Side chains at the interface of a minibinder and an SRPBCC family protein

Target sequence: MSDPQVLVERRVAATPERVWQVLTDPEGAAGALRGVSGIEVLTPGPFGVGTRWRETRTSAWRSGGFGRSGGAGRGGKGGRGTTEEVYVTAYDPPHRFVAEADAPGVHYVAQFTVVPDLDDTAVLRVALTATATGGTSRLLARLFGHLGAGTAAAVQQDVADLAAAAERGAGRPG

Starting binder, 68 residues: DGFSIEPSYDEDGNKRAVLSLSDDESGEYFRLILEDGELYYDSNSKDAEDIYYILMNNYLDEMEELLQ

A model of the two together, with the target as the first chain:
């Protein structure tokens, strides 16, 4: 397994079960993720291998997030938010799943892991790899390095938003 | 650090958006140019078509915004 281009870990003041519930509810995530303007689940049934959803990210979010120069298109005349289909390829409840997306010229793989921590809290870990669907030149590698840096900021924001959503539903200890 | 997106003007004063990507170690470069509604590139990379596709789908909107 190659090392991920982006690795974000965040302690979450919510139970592992609550964090897992938030992660495996794509429609609920639409209200939590500041960078996401819409999520449409495309597959029937419970979350698991083969679950697929369409995810749209806004240009306003993109202009303030991914390194000012990164990411998908923008809204308005100069661009639109980007839409990608995300699908689950591995599902190991209640602690891990893998989601993948095919964007033009790029394949993304994201592993989401929930680790129980002290005091009935959790650590949310997201590992993301972006692979060019093609060549191996140094220039292409540099491009992916640049995309990865901006992607890291977007992933950090998403993880923070998901953590906050989980924490809003959590009771206080004691 | 080998990546930029900037407006540029030709000798006739026409405005264009230029994305430049380069790697000093290999000497490879890619310039993506948006001018008068046309998108084209100049590159010495063997992966130019892949790079073009990726750049177009990730940065075209930002380049268009520079021309507004």
């Amino acid at each position: 397994m190659s090392d991920p281009q982006v690795l974000v870990e965040r302690r979450v003041a919510a139970t592992p079960e609550r964090v897992w519930q938030v992660l495996t509810d794509p429609e609920g995530a639409a209200g939590a993720l500041r960078g996401v303007s819409g999520i449409e689940v495309l597959t029937p049934g419970p979350f698991g291998v083969g679950t697929r959803w369409r995810e749209t990210r806004t240009s306003a979010w993109r202009s303030g997030g991914f390194g000012r120069s990164g990411g998908a298109g923008r809204g308005g005349k100069g661009g639109r938010g980007t839409t990608e289909e995300v699908y689950v390829t591995a599902y190991d409840p209640p602690h891990r799943f893998v989601a993948e997306a095919d964007a033009p010229g790029v394949h993304y793989v994201a592993q989401f892991t929930v680790v129980p921590d002290l005091d009935d809290t959790a650590v949310l870990r997201v590992a993301l790899t972006a692979t060019a669907t093609g060549g191996t030149s140094r220039l292409l590698a540099r491009l992916f390095g640049h995309l990865g840096a901006g992607t890291a900021a977007a992933v950090q924001q998403d993880v923070a938003d998901l953590a906050a959503a989980a924490e809003r539903g959590a009771g206080r200890p004691g | 650090d080998g990546f930029s997106i900037e407006p540029s003007y030709d000798e006739d004063g026409n405005k264009r958006a230029v994305l430049s990507l380069s790697d000093d170690e290999s000497g490879e470069y890619f310039r993506l140019i948006l001018e008068d509604g046309e998108l084209y590139y100049d590159s010495n990379s063997k992966d130019a078509e892949d790079i073009y596709y990726i750049l177009m789908n990730n940065y075209l909107d930002e380049m268009e915004e520079l021309l507004q």

The site centred on the target's helical stretch from Arg138 to Thr151, which offered leucines, a phenylalanine and arginines, together with nearby strands and glycine-rich loops. All structures and shifts in binding here came from computation, not experiment. Each step was compared with the reference, the best design up to that point. Changes always refer to binder residues.

Step 1 combined Ile5→Val, Ile54→Gly and Leu55→Val. Ile5 had no lasting contact, but in the binder's helix Ile54 lay against target Val106, Leu143 and Phe144, and Leu55 against Leu143. Computed binding went down, and the changes were dropped. The variant could not be placed reliably; shrinking both helix residues probably left a hydrophobic patch uncovered.

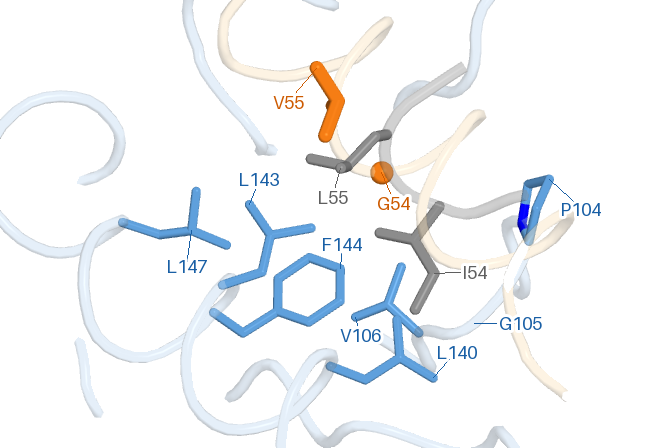
Ile54→Gly and Leu55→Val near target Val106, Leu143 and Phe144, with old side chains gray, new ones orange and target residues blue. Only one of the repeated predictions is pictured each time, with dashes for its possible hydrogen bonds; the text counts only contacts that most of the models share.

Step 2 paired Asp47→Ser with Ile54→Glu. Asp47 had hydrogen-bonded to the target loop at Thr136 and Ser137. The pair was predicted to destabilize the complex and was discarded. No dependable structure emerged, but burying a carboxylate in Ile54's nonpolar surroundings would be costly, and serine might not reach the loop.

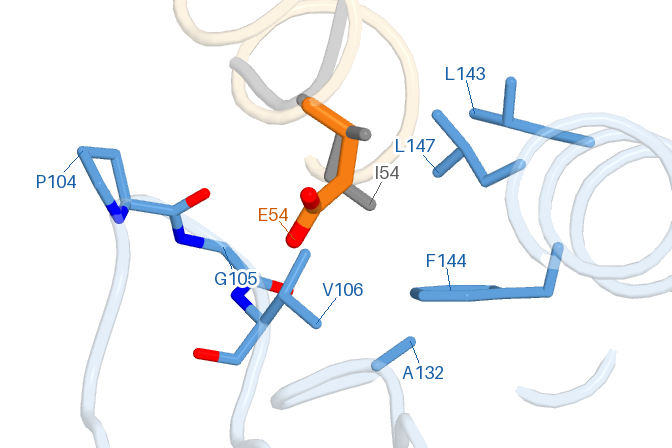
Ile54→Glu, overlaid on the earlier pose, near target Val106, Leu143 and Phe144.

Step 3 made Asp47→Ile, Ile51→Asp and Ile54→Ala. Ile51 had nestled among target Leu139, Leu140 and Leu143. The result was a predicted loss, so the reference stayed. The binding mode was uncertain, though the chemistry looked mismatched, with a hydrocarbon facing hydrogen-bond donors and a charge facing leucines.

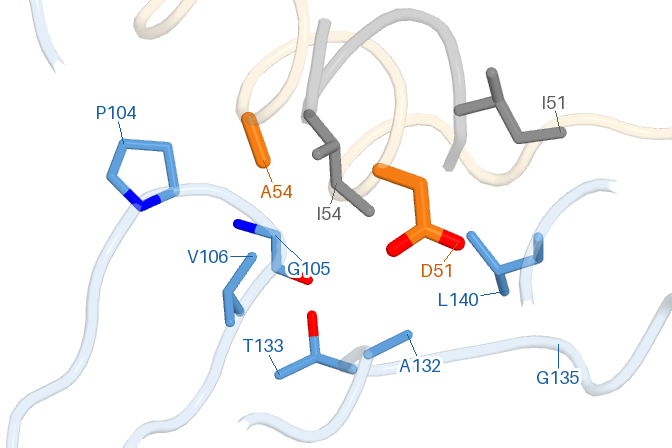
Ile54→Ala and Ile51→Asp, overlaid on the earlier pose, near target Val106 and Leu140.

Step 4 brought Asp23→Ile, Tyr53→Glu and Ile54→Ala. Asp23 had formed salt bridges with target Arg138 and Arg142, and Tyr53 had rested on target Pro104. This was a poorer predicted binder and was set aside. Its placement was unresolved, and lost charge pairing or lost nonpolar surface could each have been responsible.

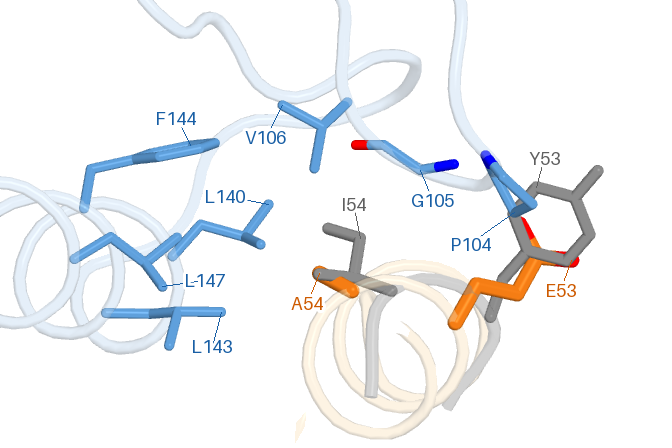
Ile54→Ala and Tyr53→Glu near target Pro104, Val106 and Leu143.

Step 5 tried Asp50→Thr and Tyr59→Leu. Asp50 had only grazed target residues 133 to 135, while Tyr59 touched target Leu147. Computed binding was essentially unchanged, and neither was kept. In a shifted pose, Thr50 met target Gly105 and Leu140, and Leu59 still reached Leu147, apparently an adequate substitute for the ring here.

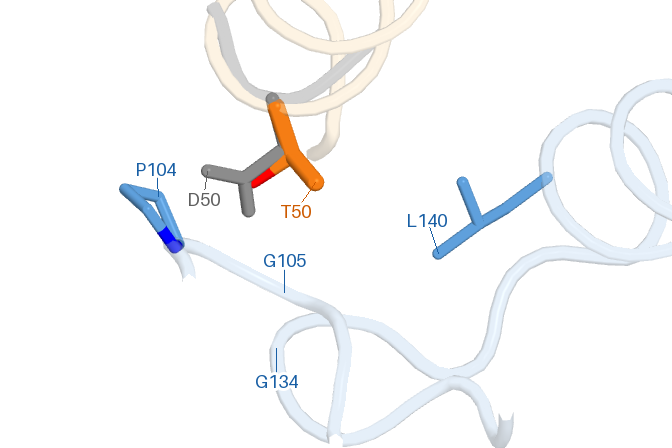
Asp50→Thr near target Gly105 and Leu140, with the old binder overlaid on the new pose.

Step 6 combined Leu21→Val, Ile54→Ala and Glu64→Lys. Leu21 had contacted target Leu139, Arg142 and Leu143; Glu64 had merely brushed target Lys77 and Gly78. The variant was predicted to bind more weakly and was rejected. Again no trustworthy pose emerged. Every such case so far had replaced Ile54, which suggested its importance without isolating it.

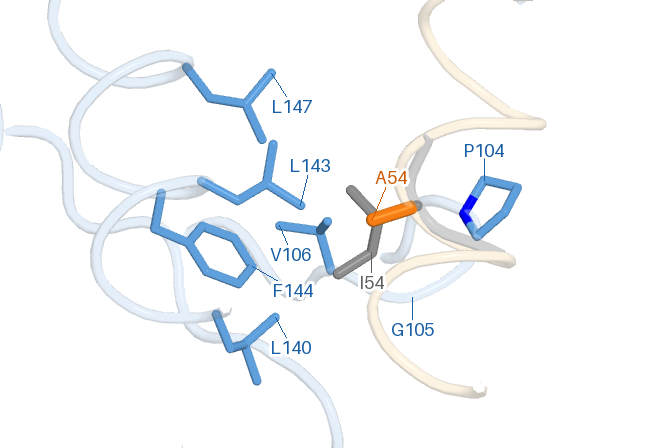
Ile54→Ala, overlaid on the earlier pose, near target Val106, Leu143 and Phe144.

Step 7 made Gly37→Glu, Leu39→Ile and Asn58→His. Only Asn58 had a steady partner, target Leu147. The set was predicted to stabilize the complex and became the reference. The pose shifted, and His58 kept Leu147 while hydrogen-bonding to target Tyr108 and Thr151. A polar ring plausibly suited this mix of hydroxyls and hydrocarbon. The other two residues still lacked steady contacts, although their contribution could not be excluded.

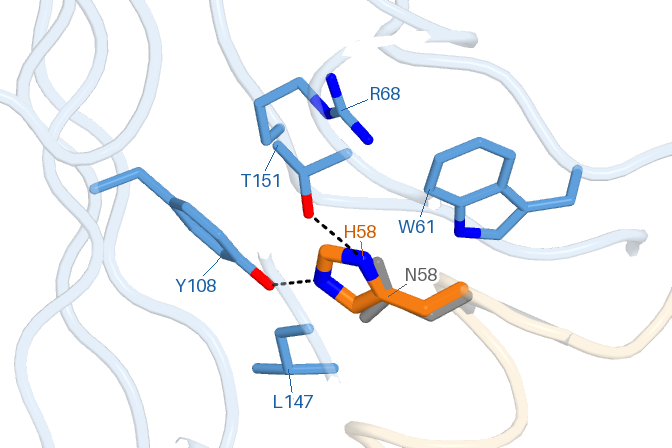
Asn58→His near target Tyr108, Leu147 and Thr151, with the old binder overlaid on the new pose.

Step 8 was Asn57→Arg alone. The asparagine had been at the edge of contact with target Arg57 and Tyr108. Computed binding went up sharply, and the change was kept. The new arginine formed a salt bridge with target Glu84, which evidently outweighed any repulsion from lying beside the target's own Arg57.

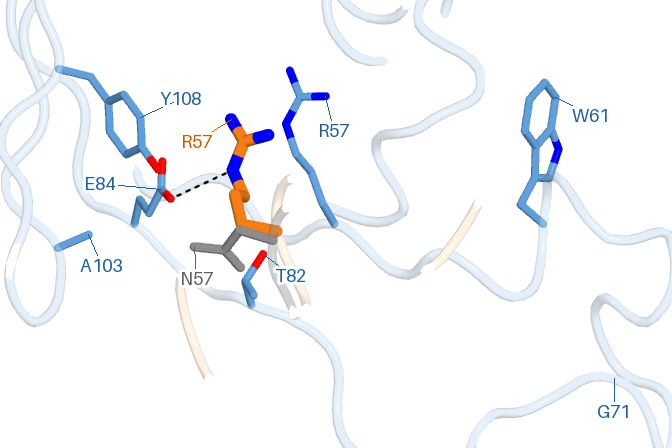
Asn57→Arg near target Arg57, Glu84 and Tyr108.

Step 9 combined Ile39→Leu, restoring the original residue, with Leu60→Gly and Glu64→Trp. Ile39 had skimmed target Lys77 and Gly78, Leu60 had touched target Ser59, and Glu64 had hydrogen-bonded to that serine. A predicted gain carried all three forward. Leu39 and Trp64 now lay against target Trp61, which Gly60 scarcely reached, and Leu39 made backbone hydrogen bonds with target Arg62 and Gly64. Binder Glu37 also paired with target Arg80. Together the changes seemed to give this loop a hydrophobic seat and a strand edge to follow.

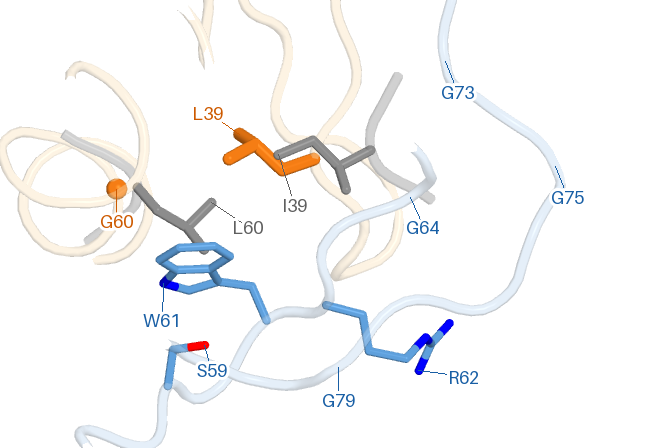
Ile39→Leu and Leu60→Gly near target Ser59, Trp61, Arg62 and Gly64.

Step 10 tested Ile51→Pro, at the position among target Leu139, Leu140 and Leu143. The predicted loss was large, and isoleucine stayed. Proline retained only Leu143, and binder Asp1 and Ser22 lost their backbone hydrogen bonds to target Arg142. Proline probably filled the space poorly and, lacking an amide hydrogen, may have disturbed the helix.

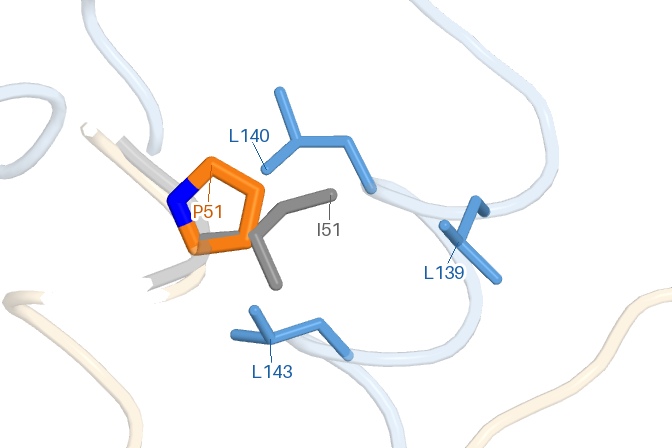
Ile51→Pro near target Leu139, Leu140 and Leu143.

Step 11 was Asp23→Pro, replacing the partner of target Arg138 and Arg142. The variant was predicted to bind far more weakly and was discarded. Pro23 made no lasting contact, and binder Glu25 also lost its salt bridge to Arg138. The arginines likely needed an acid here, though proline may also have bent the strand.

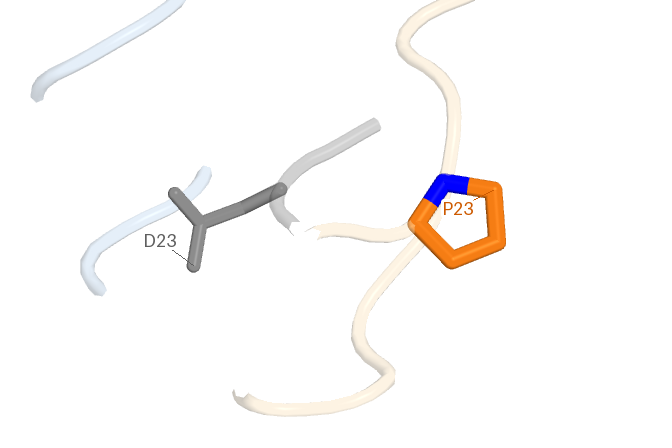
Asp23→Pro, with the old binder overlaid on the new pose and no target residue near enough to draw.

Step 12 returned to the residue among the target's leucines with Ile51→Trp. Computed binding fell steeply, leaving the reference in place. Tryptophan touched target Leu139 and Leu140 but not Leu143, and binder Lys46 let go of target Thr136 and Ser137. Taken with proline, this suggested that shape mattered as much as hydrophobicity.

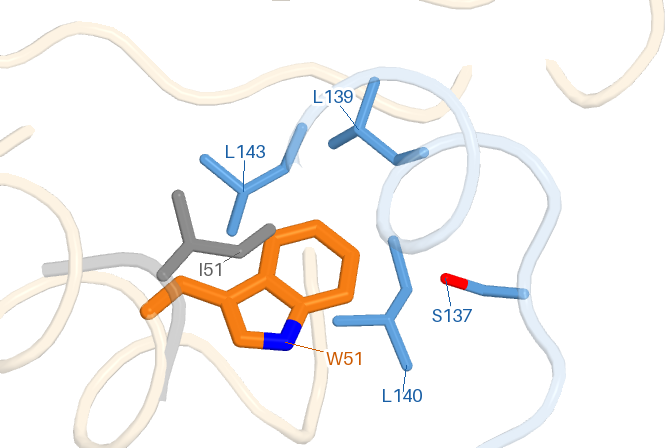
Ile51→Trp near target Ser137, Leu139, Leu140 and Leu143.

Step 13 made Asp36→Thr, Tyr52→Trp and Tyr59→Leu. Asp36 had grazed target Arg74. By now Tyr52 hydrogen-bonded to target Ser63, and Tyr59 to the backbone of target His146. This much poorer predicted binder was not adopted. Thr36 and Trp52 had no steady partners, and Leu59 touched target Trp61 instead. Losing the tyrosine hydroxyls was a plausible cause. Leu59 had been tolerated in step 5, but before Tyr59 had that hydrogen bond.

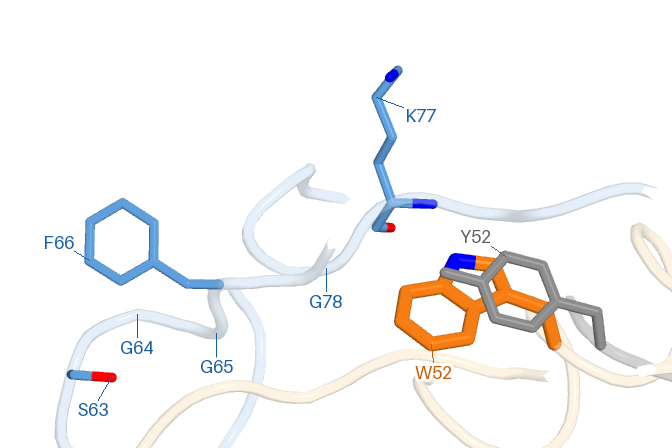
Tyr52→Trp near target Ser63, Gly64 and Phe66.

Step 14 was Glu25→Gln, at a loop residue salt-bridged to target Arg138. Computed binding held about level, and glutamate remained. Glutamine still lay along Arg138 and hydrogen-bonded to it, so charge seemed dispensable here, perhaps because binder Asp23 already supplied it.

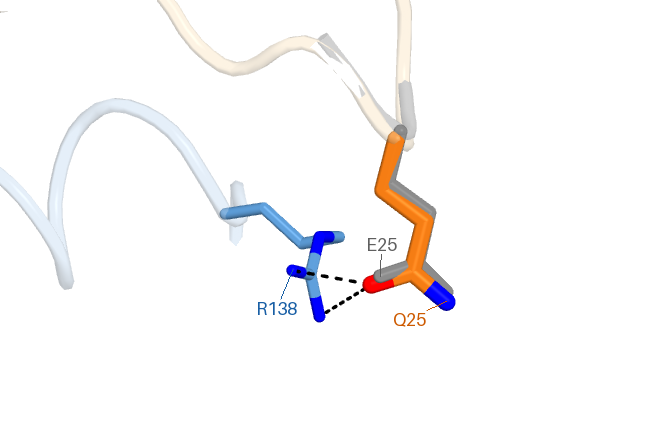
Glu25→Gln beside target Arg138.

Step 15 paired Phe30→Ile with Asp42→Tyr. Phe30 had only just reached target Leu139, and Asp42 target Gly71. The variant was predicted to bind more tightly and became the reference. Ile30 settled against Leu139, Tyr42 covered target Phe66 and Gly67, and binder Glu35 and Asp36 gained salt bridges to target Arg68. Both changes added nonpolar contact, so either could have helped.

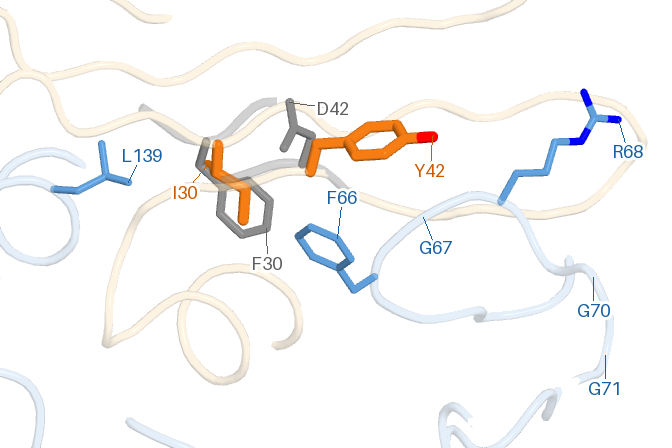
Asp42→Tyr and Phe30→Ile near target Phe66, Gly67, Arg68 and Leu139.

Step 16 tried Ser45→Val, at a loop residue in glancing contact with target Ser137 and Leu139. It was predicted to destabilize the complex severely and was dropped. Valine touched both residues more fully, but binder Lys46 and Asp47 lost hydrogen bonds to target Thr136. The branched side chain may have pushed the loop out of position, at a cost exceeding the added contact.

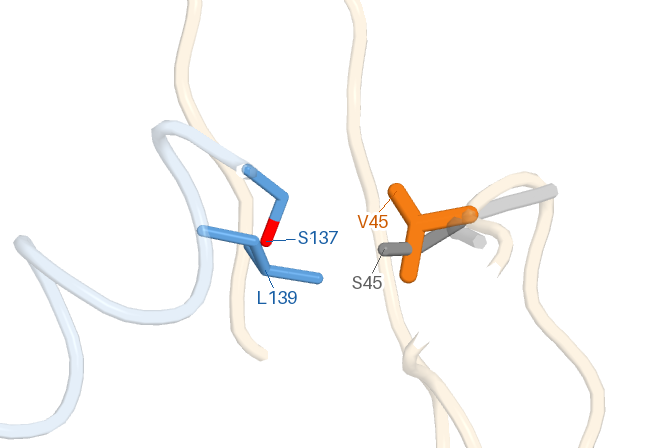
Ser45→Val near target Ser137 and Leu139.

Step 17 combined Glu28→Leu, Glu38→Asp and Ile54→Thr. Glu28 had hydrogen-bonded to the backbone of target Leu139, Glu38 had paired with target Arg62, and Ile54 had touched target Val106, Leu143, Phe144 and Leu147. Computed binding went down heavily, and the reference stood. In a shifted pose, Leu28 lacked the hydrogen bond and the shorter Asp38 missed Arg62. Thr54 hydrogen-bonded to the backbone of target Pro104 but kept only Val106 from the hydrophobic patch. Any of these losses might have contributed.

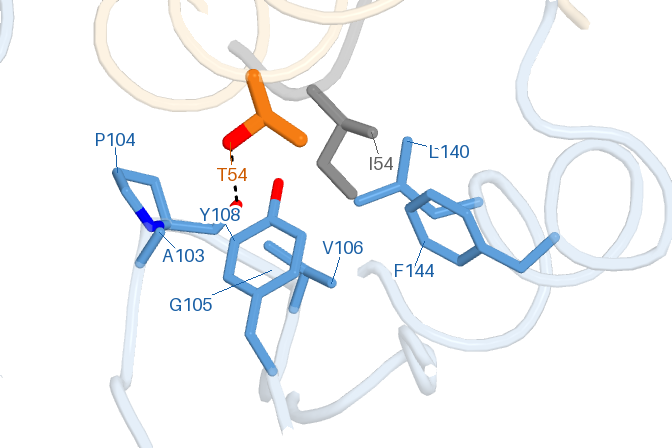
Ile54→Thr near target Pro104, Val106 and Phe144.

The best design overall came from step 15. It had a confidently modelled interface and was a far better predicted binder than the start, carrying Phe30→Ile, Gly37→Glu, Asp42→Tyr, Asn57→Arg, Asn58→His, Leu60→Gly and Glu64→Trp.

Final binder: DGFSIEPSYDEDGNKRAVLSLSDDESGEYIRLILEDEELYYYSNSKDAEDIYYILMRHYGDEMWELLQ

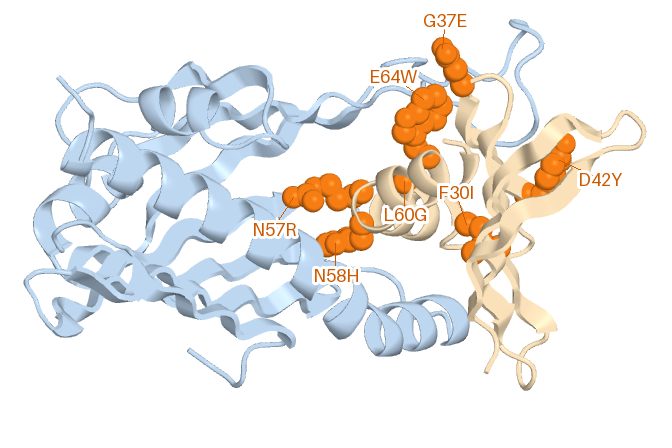
The whole final complex, with the target pale blue, the binder pale orange and side chains that differ from the start as orange spheres.

For this target, the predictions favored an aliphatic core of binder Leu21, Ile51, Ile54 and Leu55 around target Leu143. Beside it they favored an acid at binder position 23 for target Arg138 and Arg142, and arginine at 57 for target Glu84, whereas an amide sufficed at 25. With evidence only from combined changes, they also favored histidine at 58, tyrosines at 52 and 59, glutamate at 38, and hydrophobic residues at 39, 42 and 64 against target Trp61 and Phe66.

They argued against proline at binder positions 23 or 51, a bulky ring at 51, and valine at 45, beside the hydrogen bonds of binder Lys46 and Asp47. Small or polar residues at 54 also looked best avoided, although they were never tested alone.